Researcher: The target is a DUF1905 domain-containing protein from Nocardioides.

Target sequence: MESAAAGGEPDGGGTWEFEAEPWPYETGSWVFVTLPEDVDEEVRLLSGPRRGFGSVRVEVSCGSSTWSTSVFPSADGFVLPLKAAVRRAELLEVGSPARFTLRLL

Starting nanobody, numbered sequentially along the chain: EVQLVESGGGLVQPGGSLRLSCTASGMTSGIIAMGWYRQAPGNQRELAATIILFGYTKYADSVKGRFTISRDKNTVYLQMNSLKPEDTAVYYCHLNRQTPDGEFYDYWGQGTQVTVSS

The predicted pose of the binder on its target:
């Protein structure tokens, strides 16, 4: 039996849970996941008007880690950077899918 | 920290071309985006062109087809062709980067004047 308290969408923003596979960029010094198409579309819809190059501030959870970052536009949709400290703490590996929760800030 | 050095601005006749360059030095790991914003007198600063991770580019509608952005390591270039008086502005180099601790920072150059006039 799940508590129904505050488990719904936060006011003024959306929350999504998804599975994604980390991938490396530029010799592996950067590691990203790509938002699934449906999440990407909803983030674009709900993030409102953008200024600058189009990044969107988000809070992300994976395992026991929660952190703030931005997702960035690419040809394949928004990409989410995975900082080294989180990768170490949550044992995130290139090529191994992991589950993320993403919330608009 | 990060220093941005711009060059290539100046005075040009309508229809002319200019090439801007901007080189980043200092702590330049983690660059997310490099590009130019511009500000004409009486206006807000607006994006002109930027190149983002993975070579993705974004242009203002008013410059699309005339301006081309490219990047080589820590240097970004803006080729500006078919310049119009409406392109007259101070062009500011912009760099966004992520630090190893996951923080994002924006850096700005001092600006270079581009004037398109007869």
């Amino acid at each position: 039996m799940e508590s129904a308290a505050a488990g719904g969408e936060p006011d003024g923003g959306g929350t999504w849970e998804f599975e994604a596979e980390p991938w490396p960029y530029e010799t592996g010094s950067w590691v990203f996941v790509t938002l699934p198409e449906d999440v990407d579309e909803e983030v674009r819809l709900l993030s409102g008007p953008r200024r600058g190059f189009g990044s969107v501030r988000v809070e992300v959870s994976c395992g026991s880690s929660t952190w703030s970052t931005s997702v960035f536009p690419s040809a394949d949709g928004f990409v989410l950077p995975l900082k080294a400290a989180v990768r170490r703490a949550e044992l995130l590996e290139v090529g191994s899918p992991a589950r993320f929760t993403l919330r608009l800030l | 920290e990060v220093q941005l050095v711009e060059s290539g601005g100046g005075l040009v006749q309508p229809g002319g071309s200019l090439r801007l360059s901007c080189t980043a030095s200092g702590m330049t790991s983690g660059i997310i985006a490099m590009g130019w914003y511009r500000q004409a007198p009486g206006n807000q600063r607006e994006l002109a062109a930027t190149i983002i991770l993975f070579g993705y580019t974004k242009y203002a509608d008013s410059v699309k087809g005339r301006f081309t952005i490219s990047r080589d390591k820590n240097t970004v270039y803006l080729q500006m062709n078919s310049l119009k008086p409406e392109d007259t502005a101070v062009y500011y180099c912009h760099l966004n980067r992520q630090t190893p601790d996951g923080e994002f920072y924006d850096y700005w150059g001092q600006g270079t004047q581009v004037t398109v006039s007869s």

Modeller: All structures and binding outcomes here are computed predictions, not measurements.

Researcher: For the first trial, what does p.Ile52Leu + p.Pro100Gly do to the interaction with the target?

Modeller: It is predicted to tighten it, and this variant becomes the current lead. In CDR2, Leu52 keeps isoleucine's contact with target Phe53 and also reaches target Pro73, though binder Tyr56 loses target Ala75. In CDR3, Gly100 just grazes target Lys83, where proline had no steady contact. Leucine's branching may fit better, but either mutation could be responsible.

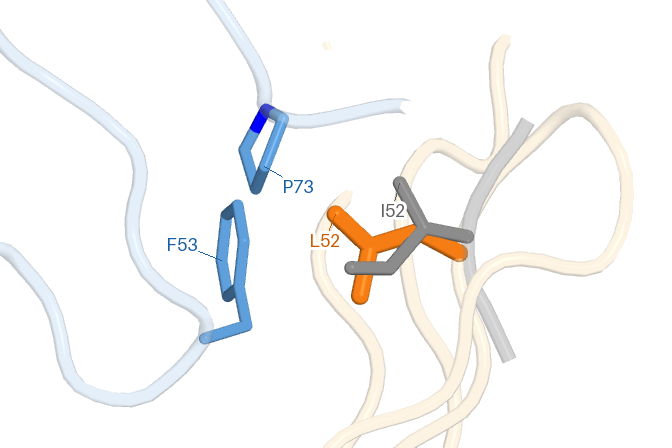
p.Ile52Leu beside target Phe53 and Pro73, with the old side chain gray, the new one orange and target residues blue. Only one of the repeated predictions is pictured each time, with dashes for its possible hydrogen bonds; the text goes by what most predictions agree on, which may be fewer bonds.

Researcher: What happens to affinity with p.Asn96Ser + p.Asp106Arg?

Modeller: Predicted affinity falls sharply. Binder Asn96 rests against target Phe53 in the current lead, while Asp106 has no steady partner. The variant cannot be placed reliably on the target, so the effects of shortening one CDR3 side chain and reversing another's charge remain unresolved.

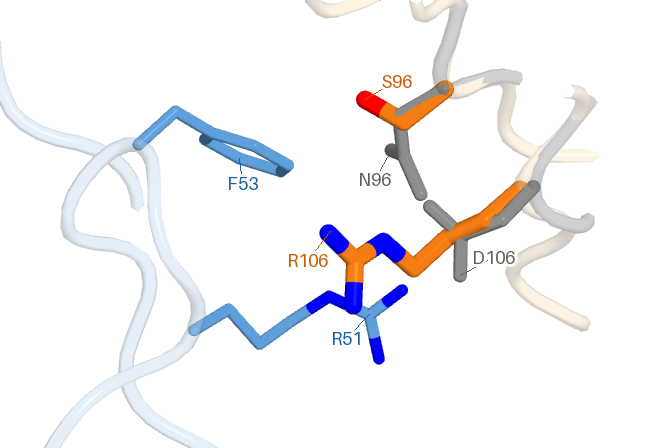
p.Asn96Ser + p.Asp106Arg, overlaid on the current lead's pose, with target Arg51 and Phe53.

Researcher: Does p.Phe54His hurt binding?

Modeller: Yes, in the prediction it does. Binder Phe54 lies against target Trp23, Tyr25, Phe32, Ser74 and Val79, and histidine retains only Trp23. Binder Ile32 and Leu53 also lose target Trp30, despite some gains nearby. A polar ring probably suits this largely hydrophobic patch poorly.

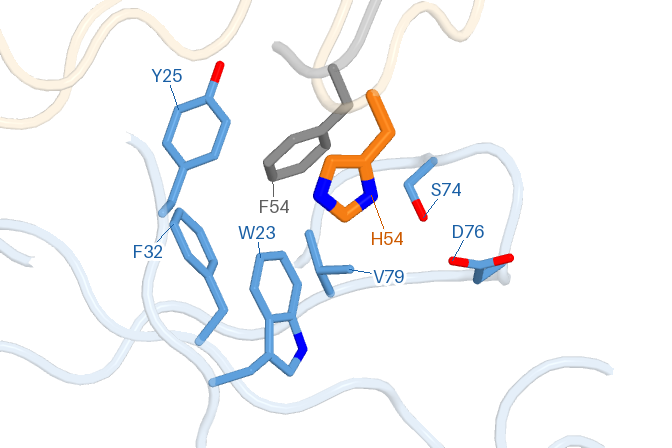
p.Phe54His with target Trp23, Tyr25, Phe32, Ser74 and Val79.

Researcher: Will p.Tyr56Gly let the binder engage more strongly?

Modeller: No, less strongly, by the prediction. Binder Tyr56 covers target Pro73 and Ser74, whereas glycine makes no lasting contact. Binder Leu52 also loses Pro73, and binder Thr50 and Lys58 stop packing against target Phe53. The tyrosine seems to support its neighbours as well as making its own contacts.

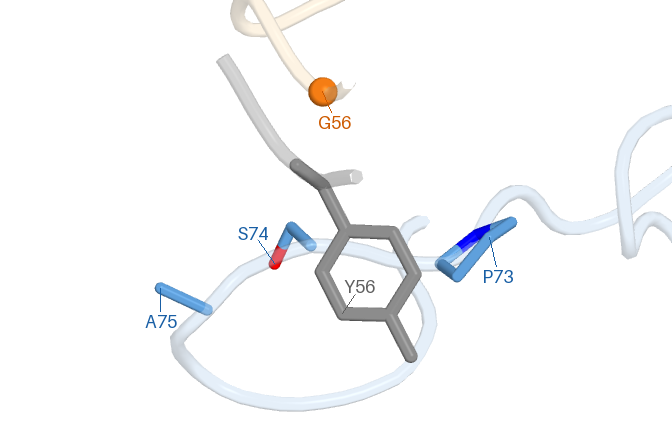
p.Tyr56Gly with target Pro73, Ser74 and Ala75.

Researcher: Should we expect an improvement from p.Gly102Thr + p.Asp106Trp?

Modeller: No, expect a steep decline. Binder Gly102 only brushes target Ser68 and Thr69, Asp106 has no stable contact, and the variant's position on the target is uncertain. Larger side chains might disturb the shape of CDR3, but the contacts cannot show that.

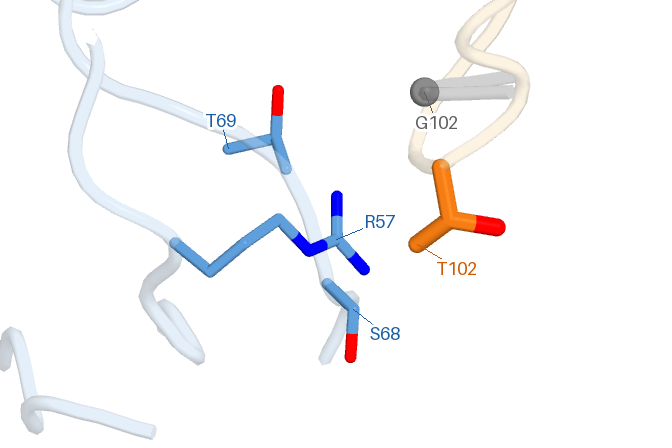
p.Gly102Thr, overlaid on the current lead's pose, with target Arg57, Ser68 and Thr69.

Researcher: Would p.Tyr56Asp + p.Phe104Tyr bind better or worse than the current lead?

Modeller: Worse, as modelled. Binder Tyr104 keeps phenylalanine's packing against target Ser70 and Phe72, gives up Thr69, and hydrogen-bonds to Ser55 and Ser70. Binder Asp56, however, leaves target Pro73 and Ser74, and binder Lys58 loses its hydrogen bond to the target Gly52 backbone. The resemblance to Gly56 points to the missing tyrosine, though Tyr104 is not tested alone.

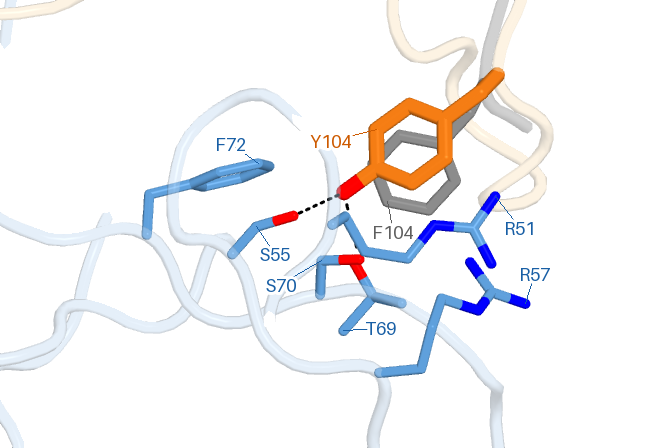
p.Phe104Tyr with target Ser55, Thr69, Ser70 and Phe72.

Researcher: What does p.Ile32Phe + p.Leu52Tyr do to the interaction?

Modeller: It loosens the modelled interaction greatly. In CDR1, Ile32 touches target Trp30, Phe53 and Phe72; phenylalanine trades that Phe53 contact for target Phe32. Binder Tyr52 keeps leucine's partners and adds target Phe72 and a hydrogen bond to the Phe53 backbone. Yet binder Lys58 loses both target Gly52 and Phe53. Two larger rings may crowd this region.

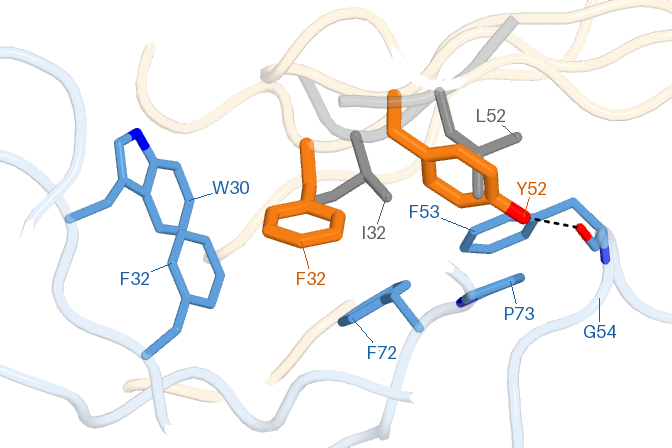
p.Ile32Phe + p.Leu52Tyr with target Trp30, Phe32, Phe53, Phe72 and Pro73.

Researcher: How does affinity respond to p.Ile32Asn + p.Phe104Leu?

Modeller: It is predicted to drop steeply. Binder Asn32 still meets target Trp30 and Phe72 but misses Phe53. Binder Leu104 touches the same target residues as phenylalanine: Thr69, Ser70 and Phe72. A polar amide among aromatic rings could be costly, as could the smaller surface of Leu104.

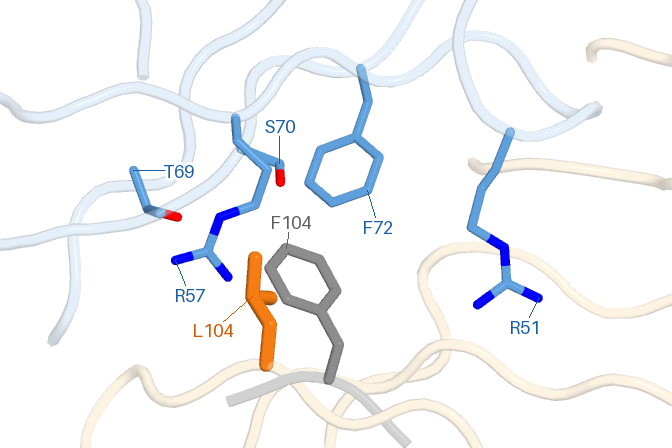
p.Phe104Leu with target Thr69, Ser70 and Phe72.

Researcher: Is p.Ile32Leu + p.Gln98Glu harmful to binding?

Modeller: Yes, the prediction is weaker. Of isoleucine's three aromatic partners, binder Leu32 keeps only target Phe72. Binder Gln98 hydrogen-bonds to target Thr69 and touches Phe72, while glutamate merely skims target Trp30 and Lys83. Every replacement for Ile32 so far loses target Phe53, suggesting that shape matters here, though each comes with a second mutation.

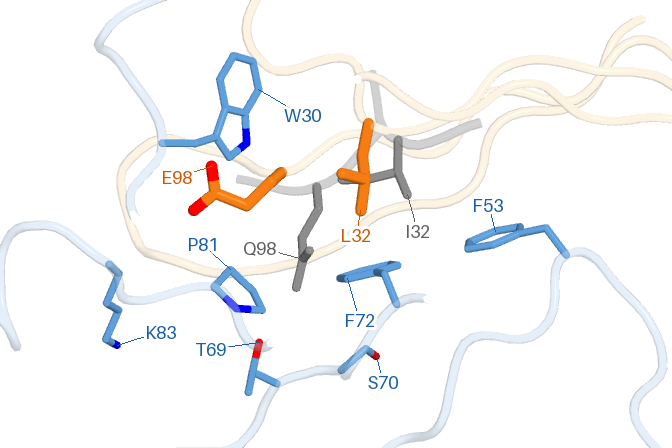
p.Ile32Leu + p.Gln98Glu with target Trp30, Phe53, Thr69, Phe72 and Lys83.

Researcher: Will p.Phe54Met + p.Tyr105Arg make the binder engage more strongly?

Modeller: Yes, more strongly in the prediction, so this is now the current lead. Binder Met54 keeps target Trp23, Tyr25 and Phe32, gives up Ser74 and Val79, and gains a hydrogen bond from its backbone to Tyr25. Binder Leu53 also picks up Tyr25. Methionine is flexible and, unlike histidine, nonpolar, which may let it settle among these rings. Binder position 105 has no steady contact before or after, but could contribute indirectly.

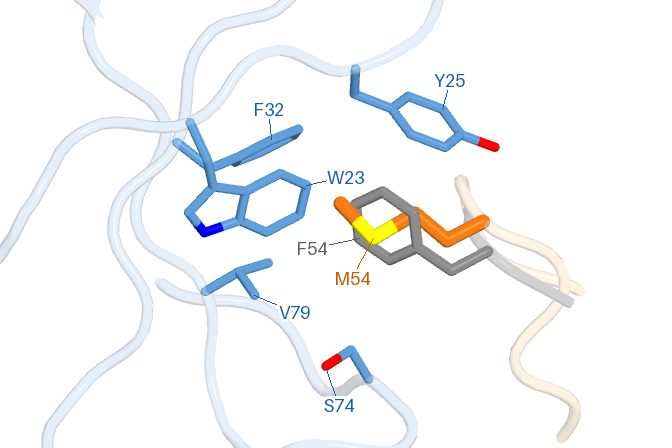
p.Phe54Met with target Trp23, Tyr25, Phe32, Ser74 and Val79.

Researcher: If we introduce p.Asn96Gln, should the binder improve?

Modeller: No, expect a large decline. Asparagine packs against target Phe53, but the longer glutamine hardly reaches it. Binder Ile32 loses Phe53 too, and framework Tyr37 loses target Gly52. A new salt bridge from binder Arg71 to target Glu26 does not compensate. One extra methylene seems enough to upset the fit.

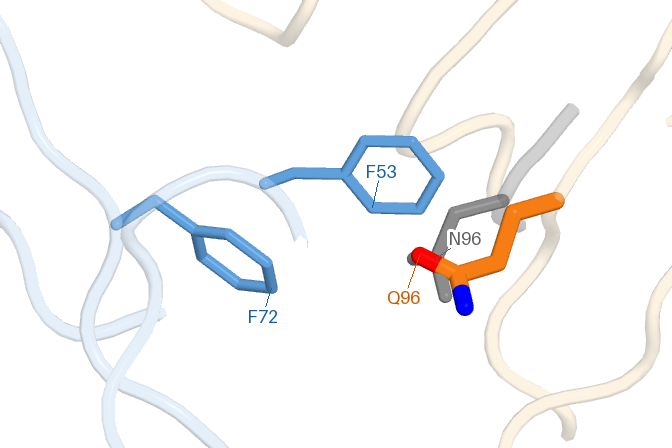
p.Asn96Gln with target Phe53 and Phe72.

Researcher: Would p.Asn96Asp bind better or worse than the current lead?

Modeller: Far worse, as computed. Aspartate is about the size of asparagine, yet it holds no contact with the target. Binder His94 also loses target Phe53, and binder Tyr37 again loses target Gly52. A negative charge is probably unwelcome beside that ring. With the glutamine result, this suggests that both length and neutrality matter.

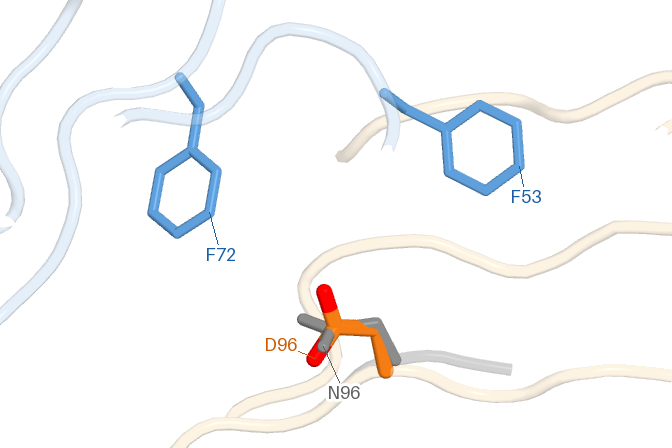
p.Asn96Asp with target Phe53 and Phe72.

Researcher: What does p.Gly30Arg do to the interaction?

Modeller: It tightens the predicted interaction and is carried forward as the current lead. Glycine in CDR1 scarcely touches target Trp30. Arginine lies against that ring and hydrogen-bonds to the target Ser29 backbone. A long side chain with a polar tip can do both jobs, which plausibly explains the gain.

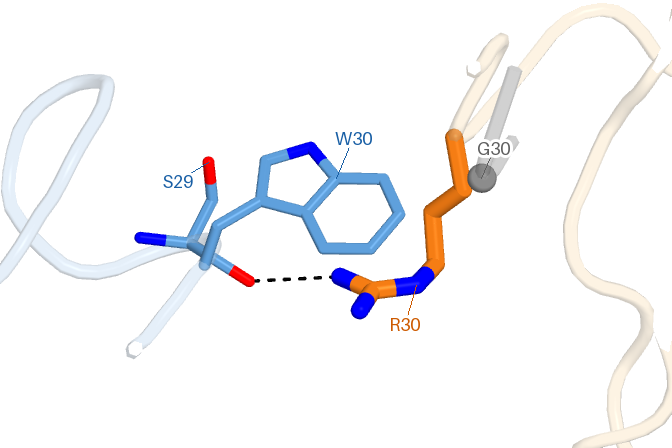
p.Gly30Arg with target Ser29 and Trp30.

Researcher: What happens to affinity with p.Gln98Glu + p.Thr99Ile?

Modeller: Predicted affinity falls. In the current lead, binder Gln98 rests on target Trp30, and glutamate makes only a glancing contact there. Neither threonine nor isoleucine at binder position 99 engages the target steadily. This pair alone cannot tell us which mutation is costly.

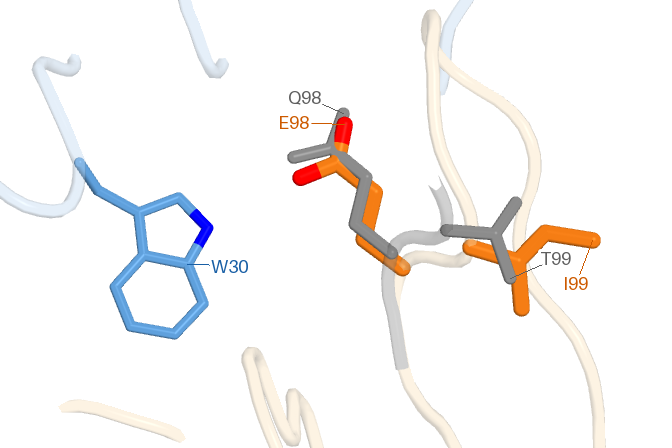
p.Gln98Glu + p.Thr99Ile with target Trp30.

Researcher: Does p.Gln98Glu by itself hurt binding?

Modeller: No, predicted binding is essentially unchanged, and the current lead keeps Gln98. Glutamate packs against target Trp30 as glutamine does. The previous decline therefore probably comes from binder Ile99, alone or in combination, perhaps through a change in loop shape.

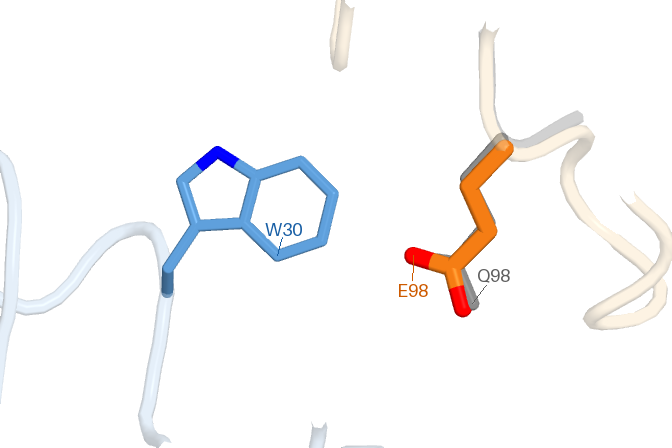
p.Gln98Glu with target Trp30.

Researcher: Will p.Leu53Asn + p.Tyr56His give stronger engagement?

Modeller: No, much weaker engagement is predicted, with no dependable binding arrangement. In the current lead, binder Leu53 sits against target Tyr25, Trp30 and Phe32, while Tyr56 covers target Pro73 and Ser74. Putting more polar side chains at both positions probably strips CDR2 of important packing.

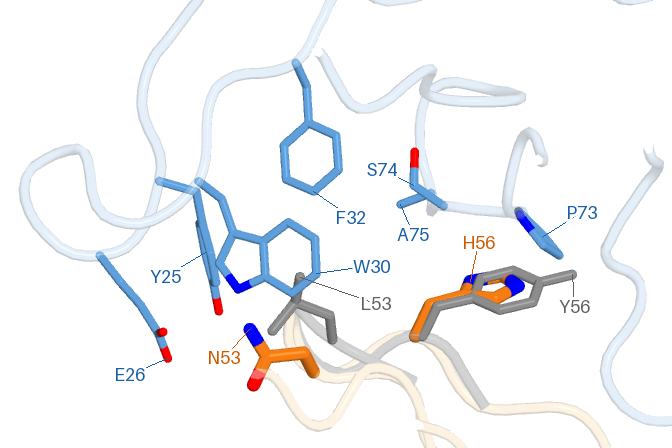
p.Leu53Asn + p.Tyr56His, overlaid on the current lead's pose, with target Tyr25, Trp30, Phe32, Pro73 and Ser74.

Researcher: Should we expect p.Arg30Tyr + p.Thr50Asp to improve the binder?

Modeller: No, expect a major decline. Binder Tyr30 still packs against target Trp30 but lacks arginine's hydrogen bond to Ser29. Binder Asp50 touches target Phe53, as threonine does, and binder Met54 loses target Phe32. A charge beside Phe53 may be costly, as with Asp96, but the two mutations are not separated.

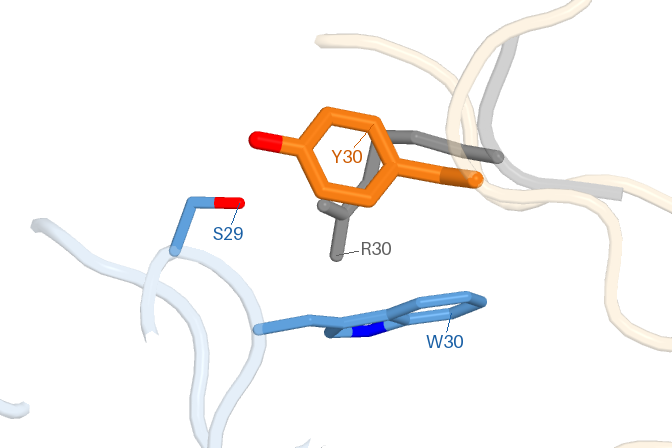
p.Arg30Tyr with target Ser29 and Trp30.

Researcher: Would p.Arg30Val + p.Tyr56Asn bind better or worse than the current lead?

Modeller: Much worse, by the prediction, and its placement is too uncertain to assign contacts. Valine cannot reproduce arginine's side-chain hydrogen bonding, and asparagine offers target Pro73 and Ser74 less surface than tyrosine does. Both losses may contribute.

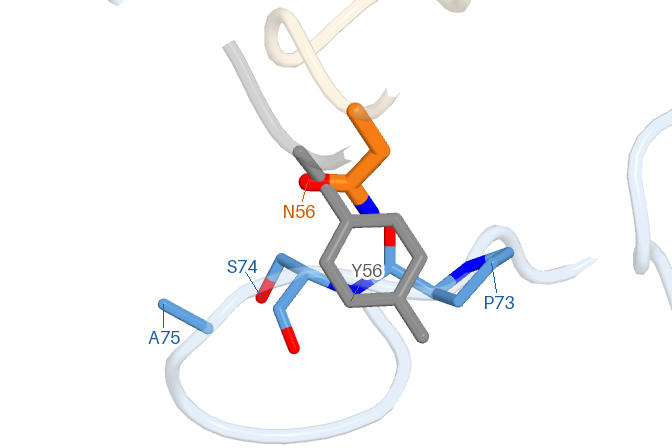
p.Tyr56Asn with target Pro73, Ser74 and Ala75.

Researcher: Which design is best overall?

Modeller: The current lead, carrying p.Gly30Arg + p.Ile52Leu + p.Phe54Met + p.Pro100Gly + p.Tyr105Arg. It is predicted to bind far better than the starting nanobody, with a confidently modelled interface.

Its sequence: EVQLVESGGGLVQPGGSLRLSCTASGMTSRIIAMGWYRQAPGNQRELAATILLMGYTKYADSVKGRFTISRDKNTVYLQMNSLKPEDTAVYYCHLNRQTGDGEFRDYWGQGTQVTVSS

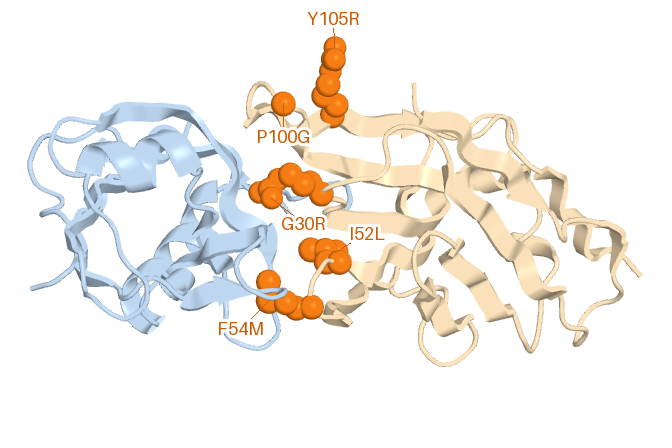
The final complex, with the target pale blue, the binder pale orange and side chains that differ from the start as orange spheres.

Researcher: What does this target want from a binder?

Modeller: The predictions favor a close fit around the target's Phe53 loop, supplied by binder Ile32, Ala33, Tyr37, Thr50, Leu52, Lys58, His94 and Asn96. Position 96 is the clearest case, preferring a short, neutral amide.

On the target's aromatic patch of Trp23, Tyr25, Trp30 and Phe32, they favor nonpolar side chains, here binder Leu53 and Met54. Binder Arg30 adds packing on target Trp30 and a hydrogen bond to Ser29. Tyrosine suits binder position 56, over target Pro73 and Ser74, and binder Phe104 covers target Ser70 and Phe72. Binder position 98 tolerates glutamine or glutamate.

They disfavor lengthening or charging binder Asn96, putting histidine at 54 and removing the ring at 56. On the weaker evidence of paired mutations, they also disfavor replacing Ile32, adding bulk or negative charge around target Phe53, and assuming that CDR3 residues without contacts are free to change.